Target, an HMA domain-containing protein from Brachyspira: MKNVTIKIKGMGCQNCVKAVTEELSALDGVSKVNVSLENACAEVEYDESKVSTDKMLDTIKELEYEPSL

Starting antibody Fv, numbered sequentially along each chain: VH: EVQLVESGGGLVQPGGSLRLSCAASGFTIYNYNMHWVRQAPGKGLEWVAYIFTKEGDTYYADSVKGRFTISADTSKNTAYLQMNSLRAEDTAVYYCARNADEEDLGPYSSPYFLYWGQGTLVTVSS VL: DIQMTQSPSSLSASVGDRVTITCRASQSISDYLAWYQQKPGKAPKLLIYSASYLLSGVPSRFSGSRSGTDFTLTISSLQPEDFATYYCQQSRTRSLTFGQGTKVEIK

Co-folded model of the target and the binder:
């Protein structure tokens, strides 16, 4: 299990937090997601053999937010 | 009580510019997403843009990107929509709207527009 | 952008009728959907959020439901004050999208 912090520009509301949390949590290999509106980031615990950080970034981009590492 | 009052609408020629204002009372705009939503005569609603001043976050519909700029002045508790390079298809009533807060709808509740102004008409015509 | 397609575009009904309005999303939006009522010359009013939750003060004859990407607003017994145009709105993505509206006329 690894941990990553993903910076997310464009999360301006609590609905954004809910949507990002749900989509990241649905990825196979993700065990914990903590999205912070105040810190503009997602903290993700994941199994690196099952999911990549690139997949997490793509998932957030599909919601039209601007993620980076 | 929450109130939103738009102003600054009027008649403008294609290619012209206009600045709309949304004066807010009953809350501090710094802490909320402030949105503009427009409605062409006899047509449906179209989301235009939002600003979240606390994070400096703005986002625009594709139809207005590069032409419109949303901004806010928290000392005046007012949001603005600067509209440049106006086209006939920009003719609409422009509403400002605020998201519902957590006391109204709980966590993760926005953007659902609980509060709206009464709108200001922009007409783009030769 | 996510497209929201409403049907019908308009309908006429009598007081007491059950009225159903459908909104279809072009892709999955989970339950990130709201319904608004708009009367002529007025700003829209929020009726339903998160697909199925009634805003406090909205009459219980209004209900919302979801089946996949299809969303339904139902008025169980139409009243004269329900003459209005109804809009759905998705909020799953950063950009927001409204349906084109459904006009409800009283016979």
């Amino acid at each position: 299990m690894k941990n990553v912090t993903i910076k997310i520009k464009g999360m301006g509301c609590q609905n954004c937090v809910k949507a990002v949390t749900e989509e990241l949590s649905a990825l196979d290999g993700v065990s914990k997601v903590n999205v912070s509106l105040e810190n503009a980031c997602a903290e993700v615990e994941y199994d690196e053999s099952k999911v990549s950080t690139d997949k997490m970034l793509d998932t957030i981009k599909e919601l039209e937010y601007e993620p980076s590492l | 009580e929450v109130q939103l009052v738009e102003s600054g609408g009027g008649l403008v020629q294609p290619g012209g510019s206009l600045r709309l204002s949304c004066a807010a009372s009953g809350f501090t705009i710094y802490n909320y997403n402030m949105h503009w939503v427009r409605q062409a005569p006899g047509k449906g609603l179209e989301w235009v843009a939002y600003i979240f001043t606390k994070e400096g976050d703005t986002y625009y519909a594709d139809s207005v990107k590069g032409r419109f700029t949303i901004s806010a002045d928290t000392s005046k508790n007012t949001a603005y929509l600067q509209m440049n390079s106006l086209r006939a298809e920009d003719t609409a009533v422009y509403y400002c709207a605020r998201n519902a807060d957590e006391e109204d709808l709980g966590p993760y509740s926005s953007p659902y527009f609980l509060y709206w102004g009464q709108g200001t008409l922009v007409t783009v015509s030769s | 952008d996510i497209q929201m397609t409403q049907s019908p575009s308009s309908l006429s009904a009598s007081v007491g009728d059950r009225v159903t309005i459908t909104c279809r999303a072009s892709q999955s939006i989970s339950d990130y959907l709201a319904w608004y009522q708009q009367k002529p010359g007025k700003a829209p009013k929020l009726l339903i959020y998160s697909a199925s939750y009634l805003l406090s003060g909205v009459p219980s004859r209004f209900s919302g439901s979801r089946s996949g990407t299809d969303f339904t607003l139902t008025i169980s017994s139409l009243q004269p004050e329900d003459f209005a145009t109804y809009y759905c709105q998705q909020s799953r993505t950063r950009s927001l999208t409204f349906g084109q509206g459904t006009k409800v006329e009283i016979k």

All structures and effects on binding described here are computed predictions, not measurements.

## VH/VL starting design with VL S91G

Problem: The backbone of VL Ser91 hydrogen-bonds to target Asn15. What does S91G do?

Solution: It is predicted to be neutral, and the starting design stays. Gly91 makes no lasting contact, suggesting that this hydrogen bond is dispensable.

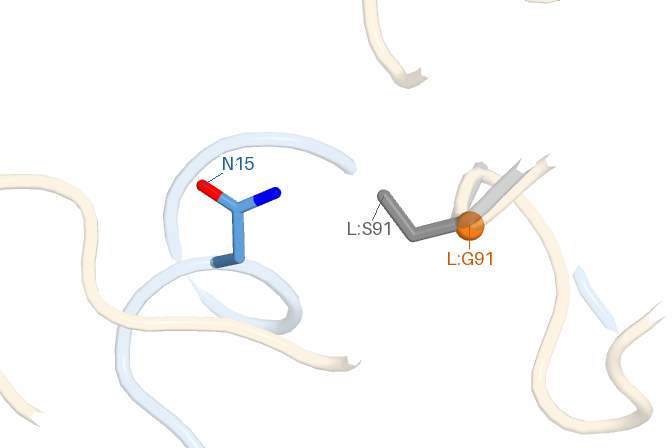
VL S91G beside target Asn15, with the old side chain gray, the new residue orange and the target blue. These views use one predicted model apiece and draw its polar contacts as dashes; the text counts only contacts that most of the models share.

## VH Y59P

Problem: VH Tyr59, in CDR-H2, only grazes target Glu64. How does Y59P fare?

Solution: Predicted affinity decreases, so Tyr59 stays. The complex cannot be modelled confidently, perhaps because proline distorts the backbone supporting nearby contacts.

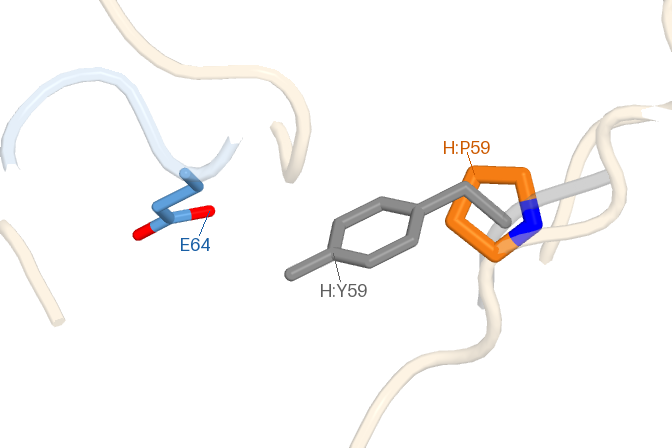
VH Y59P with target Glu64.

## VH S110V

Problem: VH Ser110, in CDR-H3, brushes target Asn15. Does S110V matter?

Solution: Predicted affinity is about unchanged, and the mutation is dropped. Val110 skims target Asn15 and Lys18, probably burying too little surface to count.

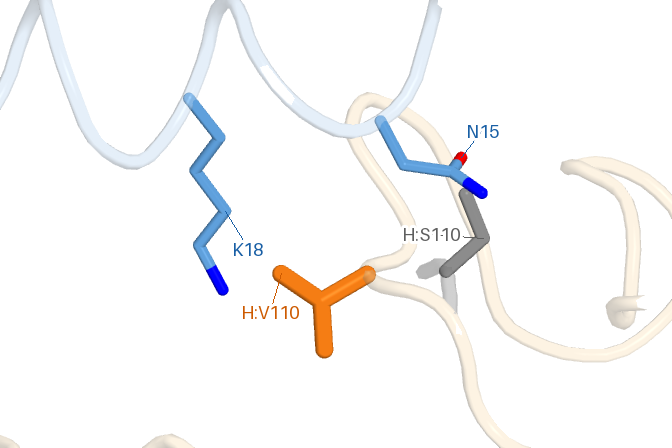
VH S110V with target Asn15 and Lys18, the old binder overlaid on the new pose.

## VH S110N/VL R94H

Problem: VH Ser110 grazes target Asn15. VL Arg94 lies against target Gly10, Glu64 and Tyr65, pairs backbones with Leu63 and salt-bridges Glu66. What follows from S110N/R94H?

Solution: The pair is predicted to diminish binding sharply and is discarded. No reliable pose emerges. Losing arginine's reach and charge is a plausible cause, though neither mutation is tested alone.

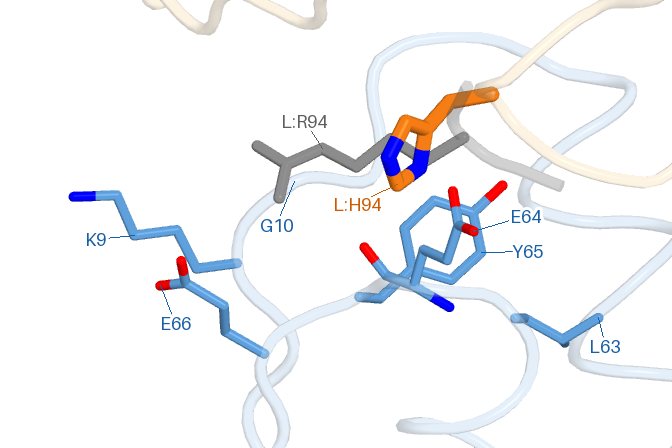
VL R94H with target Gly10 and Leu63 through Glu66.

## VH D57Y

Problem: VH Asp57, in CDR-H2, rests against target Gly10. What does D57Y change?

Solution: Predicted affinity increases greatly, making this the best design so far. Tyr57 spans target Lys9, Gly10 and Met11. Its flat ring probably covers the backbone exposed around glycine better than a short, charged aspartate can.

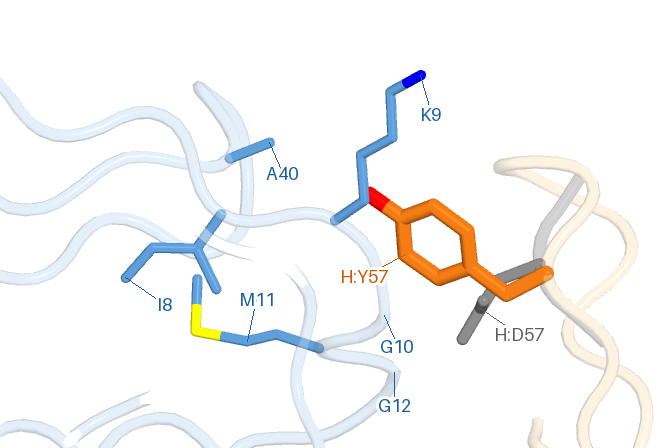
VH D57Y with target Lys9, Gly10 and Met11.

## VL S95R

Problem: VL Ser95 hydrogen-bonds to target Glu64 through both backbone and side chain. How does S95R compare?

Solution: It is predicted to be deleterious and is set aside. Arg95 keeps the backbone bond, presses against target Glu64 and forms a salt bridge with it, so the contacts do not explain the decline.

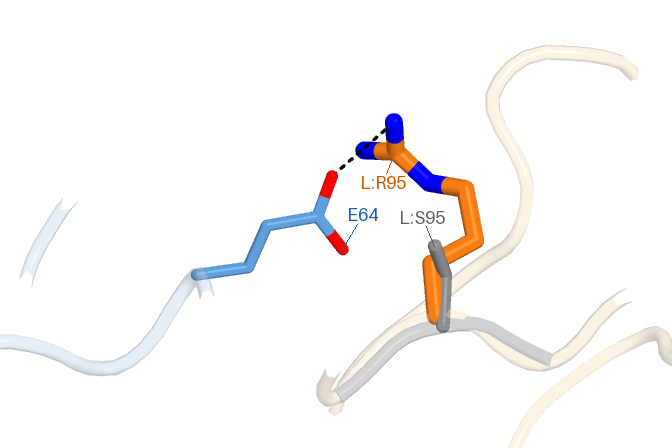
VL S95R with target Glu64.

## VL R94K/S95H

Problem: VL Arg94 contacts target Gly10 and Leu63 through Glu66, while VL Ser95 bonds to target Glu64. What happens with R94K/S95H?

Solution: Predicted affinity decreases steeply, and neither mutation is kept. The binder's placement becomes uncertain. Lysine retains the charge but lacks arginine's flat, hydrogen-bonding tip, which may matter, although His95 could also be responsible.

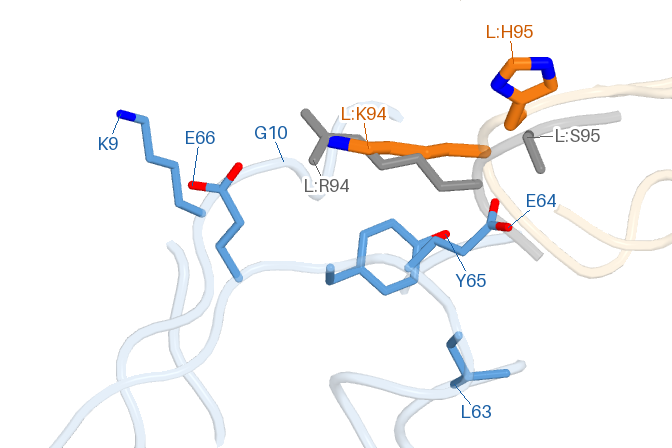
VL R94K/S95H with target Gly10 and Leu63 through Glu66.

## VH Y57D/VL S95T

Problem: VH Tyr57 covers target Lys9 through Met11, and VL Ser95 bonds to target Glu64. What is the effect of Y57D/S95T?

Solution: The pair is predicted to be strongly deleterious and is dropped. Thr95 preserves serine's bonds, but Asp57 reaches only target Gly10, and VH Asn33 loses its hydrogen bond to target Gly12. Given the earlier effect of D57Y alone, the reversal probably dominates.

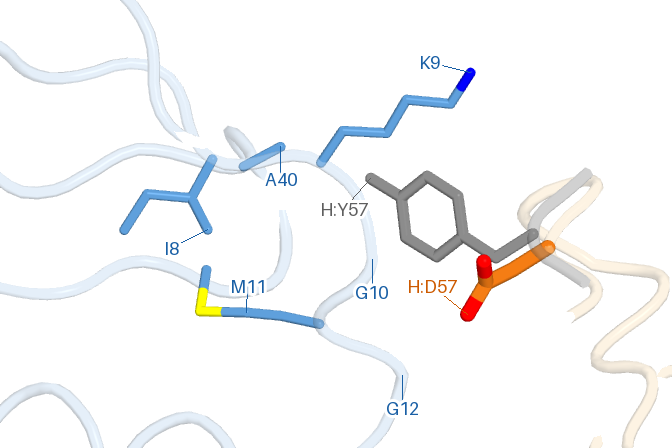
VH Y57D with target Lys9 through Gly12.

## VH Y50R/VL S95H

Problem: VH Tyr50 hydrogen-bonds to the backbone of target Gly10, and VL Ser95 to target Glu64. Where does Y50R/S95H lead?

Solution: Predicted affinity decreases greatly, so both residues stay. No dependable complex is modelled. Arginine may fit poorly against the target loop, or histidine may disturb CDR-L3; their effects cannot be separated.

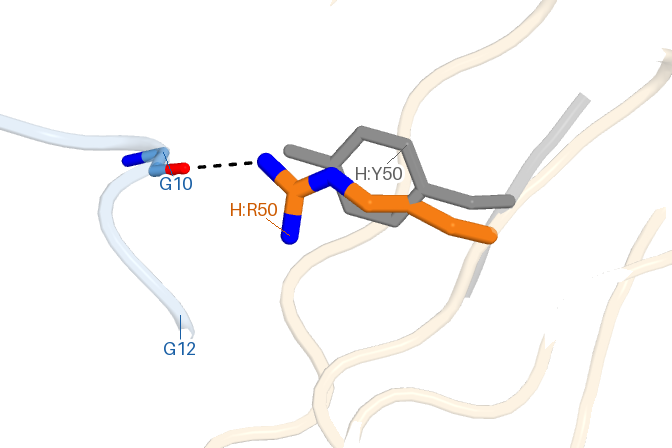
VH Y50R with target Gly10 and Gly12.

## VL Y32R

Problem: VL Tyr32, in CDR-L1, lies against Ala19 and hydrogen-bonds to Glu22 on a target helix. What does Y32R do?

Solution: It is predicted to diminish binding and is not kept. Arg32 still touches target Ala19 and salt-bridges Glu22 and Glu23. VL Arg92 gains a bridge to target Glu62, while VH Asn33 loses its bond to target Gly12. The added charge pairs may not compensate for losing a ring against the helix.

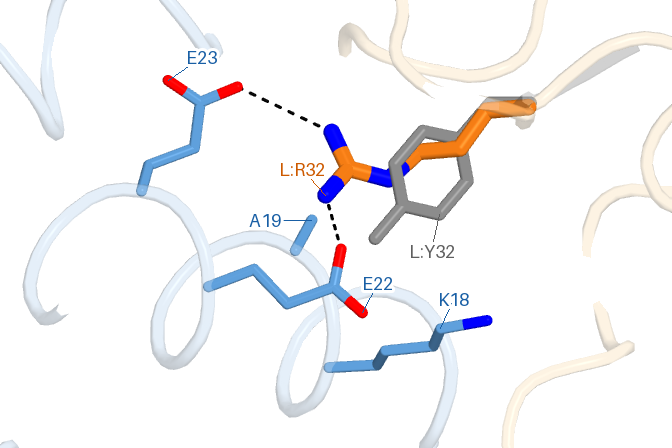
VL Y32R with target Ala19, Glu22 and Glu23.

## VH P107E

Problem: VH Pro107, in CDR-H3, has no persistent target contact. How does P107E fare?

Solution: It is predicted to boost binding and joins the best design so far. Glu107 makes no steady contact either, but VH Tyr108 now leans on target Gln14, and VH Ser109 forms a backbone-to-backbone hydrogen bond with that residue. Removing proline may let the loop settle closer.

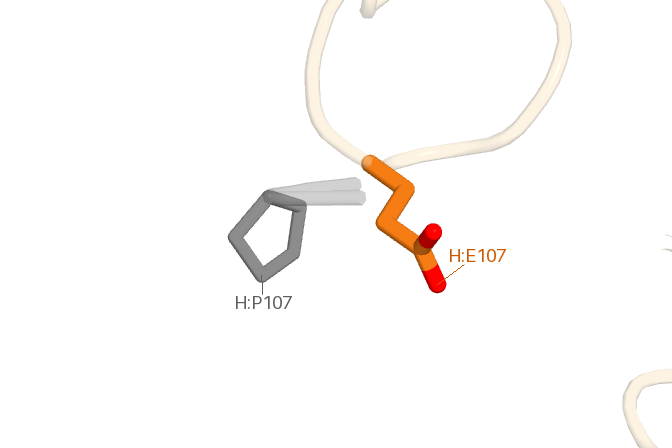
VH P107E, with no target residue near enough to draw.

## VL S30Y/R94W

Problem: VL Ser30 lightly touches target Glu22, while VL Arg94 engages target Gly10 and Leu63 through Glu66. What comes of S30Y/R94W?

Solution: A large decrease in affinity is predicted, and the pair is discarded. The model finds no convincing pose. Tryptophan cannot replace the salt bridge to target Glu66, a possible cause, though Tyr30 may contribute.

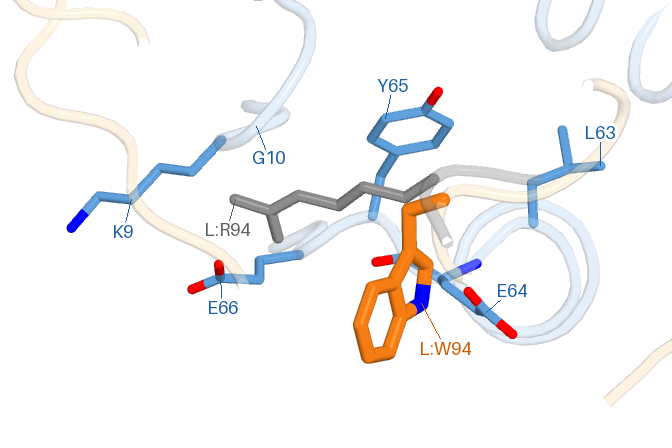
VL R94W overlaid on the earlier design's pose, with target Gly10 and Leu63 through Glu66.

## VH N33Q/Y112A

Problem: VH Asn33 sits against target Gly12 and hydrogen-bonds to its backbone, while VH Tyr112 grazes target Asn15. How does N33Q/Y112A compare?

Solution: The pair is predicted to be deleterious and is dropped. Gln33 touches target Gly12 without the bond, Ala112 has no stable contact, and VH Ser109 loses its bond to target Gln14. Glutamine may be too long, or alanine may leave CDR-H3 less supported.

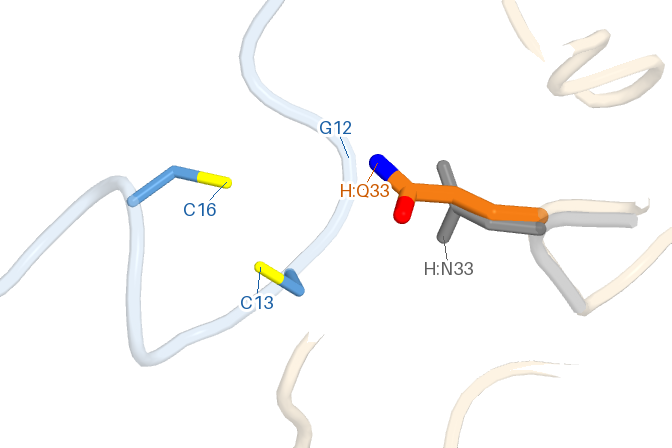
VH N33Q with target Gly12, Cys13 and Cys16.

## VL T93P

Problem: VL Thr93, in CDR-L3, nestles against target Leu63 and Glu64. What does T93P do?

Solution: Predicted affinity decreases sharply, so Thr93 stays. No trustworthy pose results. Proline may bend the backbone that positions neighbouring VL Arg94.

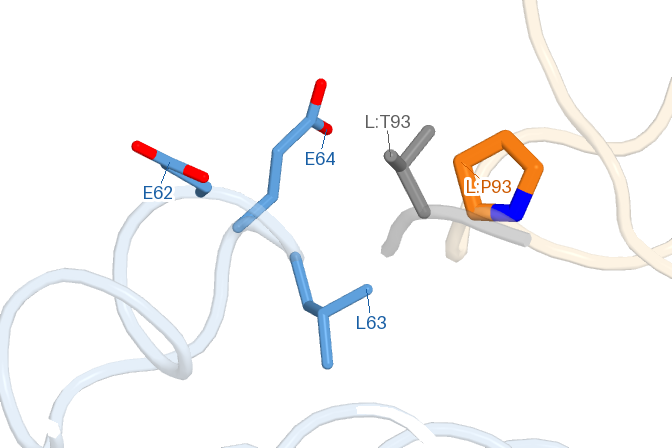
VL T93P with target Glu62, Leu63 and Glu64.

## VL Y32F/S95R

Problem: VL Tyr32 now lies against target Asn15, Lys18 and Ala19, hydrogen-bonding to Glu22 and the Ala19 backbone. VL Ser95 bonds to target Glu64. What happens with Y32F/S95R?

Solution: The pair is predicted to be beneficial and enters the best design so far. Phe32 keeps the packing without the hydrogen bonds, and Arg95 trades serine's bonds for packing and a salt bridge with target Glu64. VH Tyr59 gains a bond to target Glu64, and VH Tyr108 adds contacts with target Asn15 and Lys18. VL Arg92 and Thr93 release target Leu63 and Glu64, respectively. Since S95R alone fares worse in an earlier background, the gain may come from Phe32 or the combination.

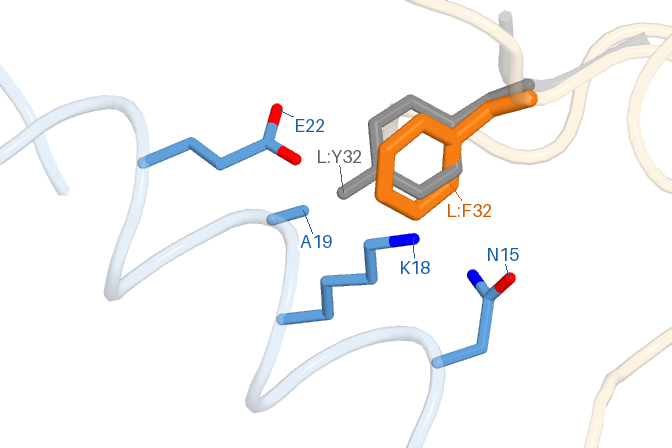
VL Y32F with target Asn15, Lys18, Ala19 and Glu22.

## VL F32K

Problem: VL Phe32 rests on target Asn15, Lys18 and Ala19. What does F32K change?

Solution: It is predicted to diminish binding greatly and is rejected. The complex is no longer modelled with confidence. As with arginine here, a flexible, positive side chain seems a poor substitute for a ring.

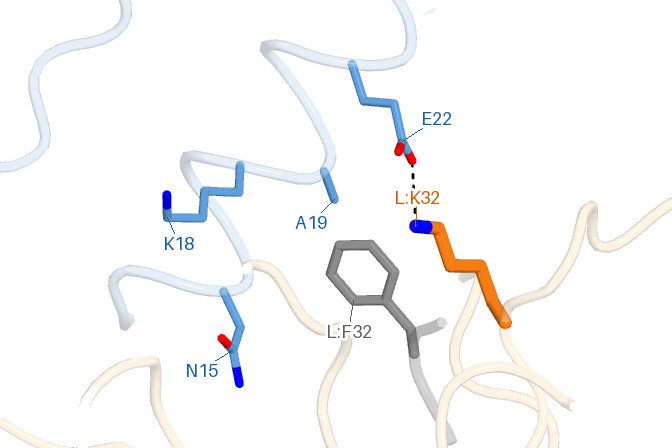
VL F32K with target Asn15, Lys18, Ala19 and Glu22.

## What the predictions favor

The best design overall carries VH D57Y/P107E and VL Y32F/S95R, with predicted binding far better than at the start: VH: EVQLVESGGGLVQPGGSLRLSCAASGFTIYNYNMHWVRQAPGKGLEWVAYIFTKEGYTYYADSVKGRFTISADTSKNTAYLQMNSLRAEDTAVYYCARNADEEDLGEYSSPYFLYWGQGTLVTVSS VL: DIQMTQSPSSLSASVGDRVTITCRASQSISDFLAWYQQKPGKAPKLLIYSASYLLSGVPSRFSGSRSGTDFTLTISSLQPEDFATYYCQQSRTRRLTFGQGTKVEIK

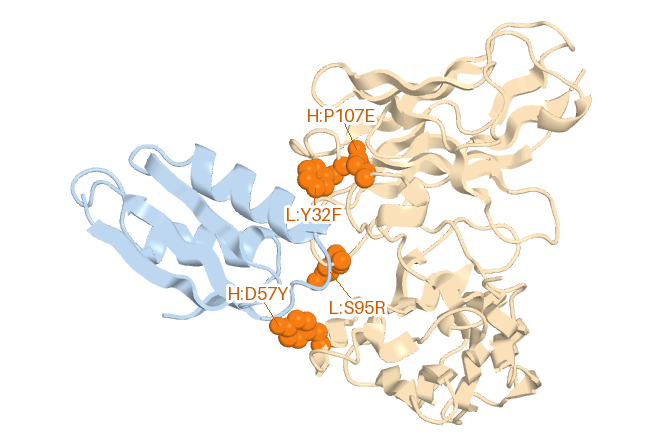
The final complex, target pale blue and binder pale orange, with mutated side chains as orange spheres.

Along the target's Lys9 to Gly12 stretch, the predictions favor tyrosine at VH 57, alongside packing from VH Phe52 and hydrogen bonds to the target backbone from VH Asn33 and Tyr50. The target helix bearing Asn15 and Ala19 suits an aromatic ring at VL 32, with no hydroxyl required. VH Tyr108 and Ser109 meet the same helix, apparently helped by glutamate replacing proline at VH 107. Against target Leu63 through Glu66, the predictions favor keeping VL Thr93 and Arg94, although Arg94 is only ever replaced alongside another mutation. Arginine at VL 95 is favored only in the design that also has VL Phe32 and VH Glu107.

The predictions argue against proline at VH 59 or VL 93, positive side chains at VL 32, and assuming that an extra salt bridge to this acidic surface will help.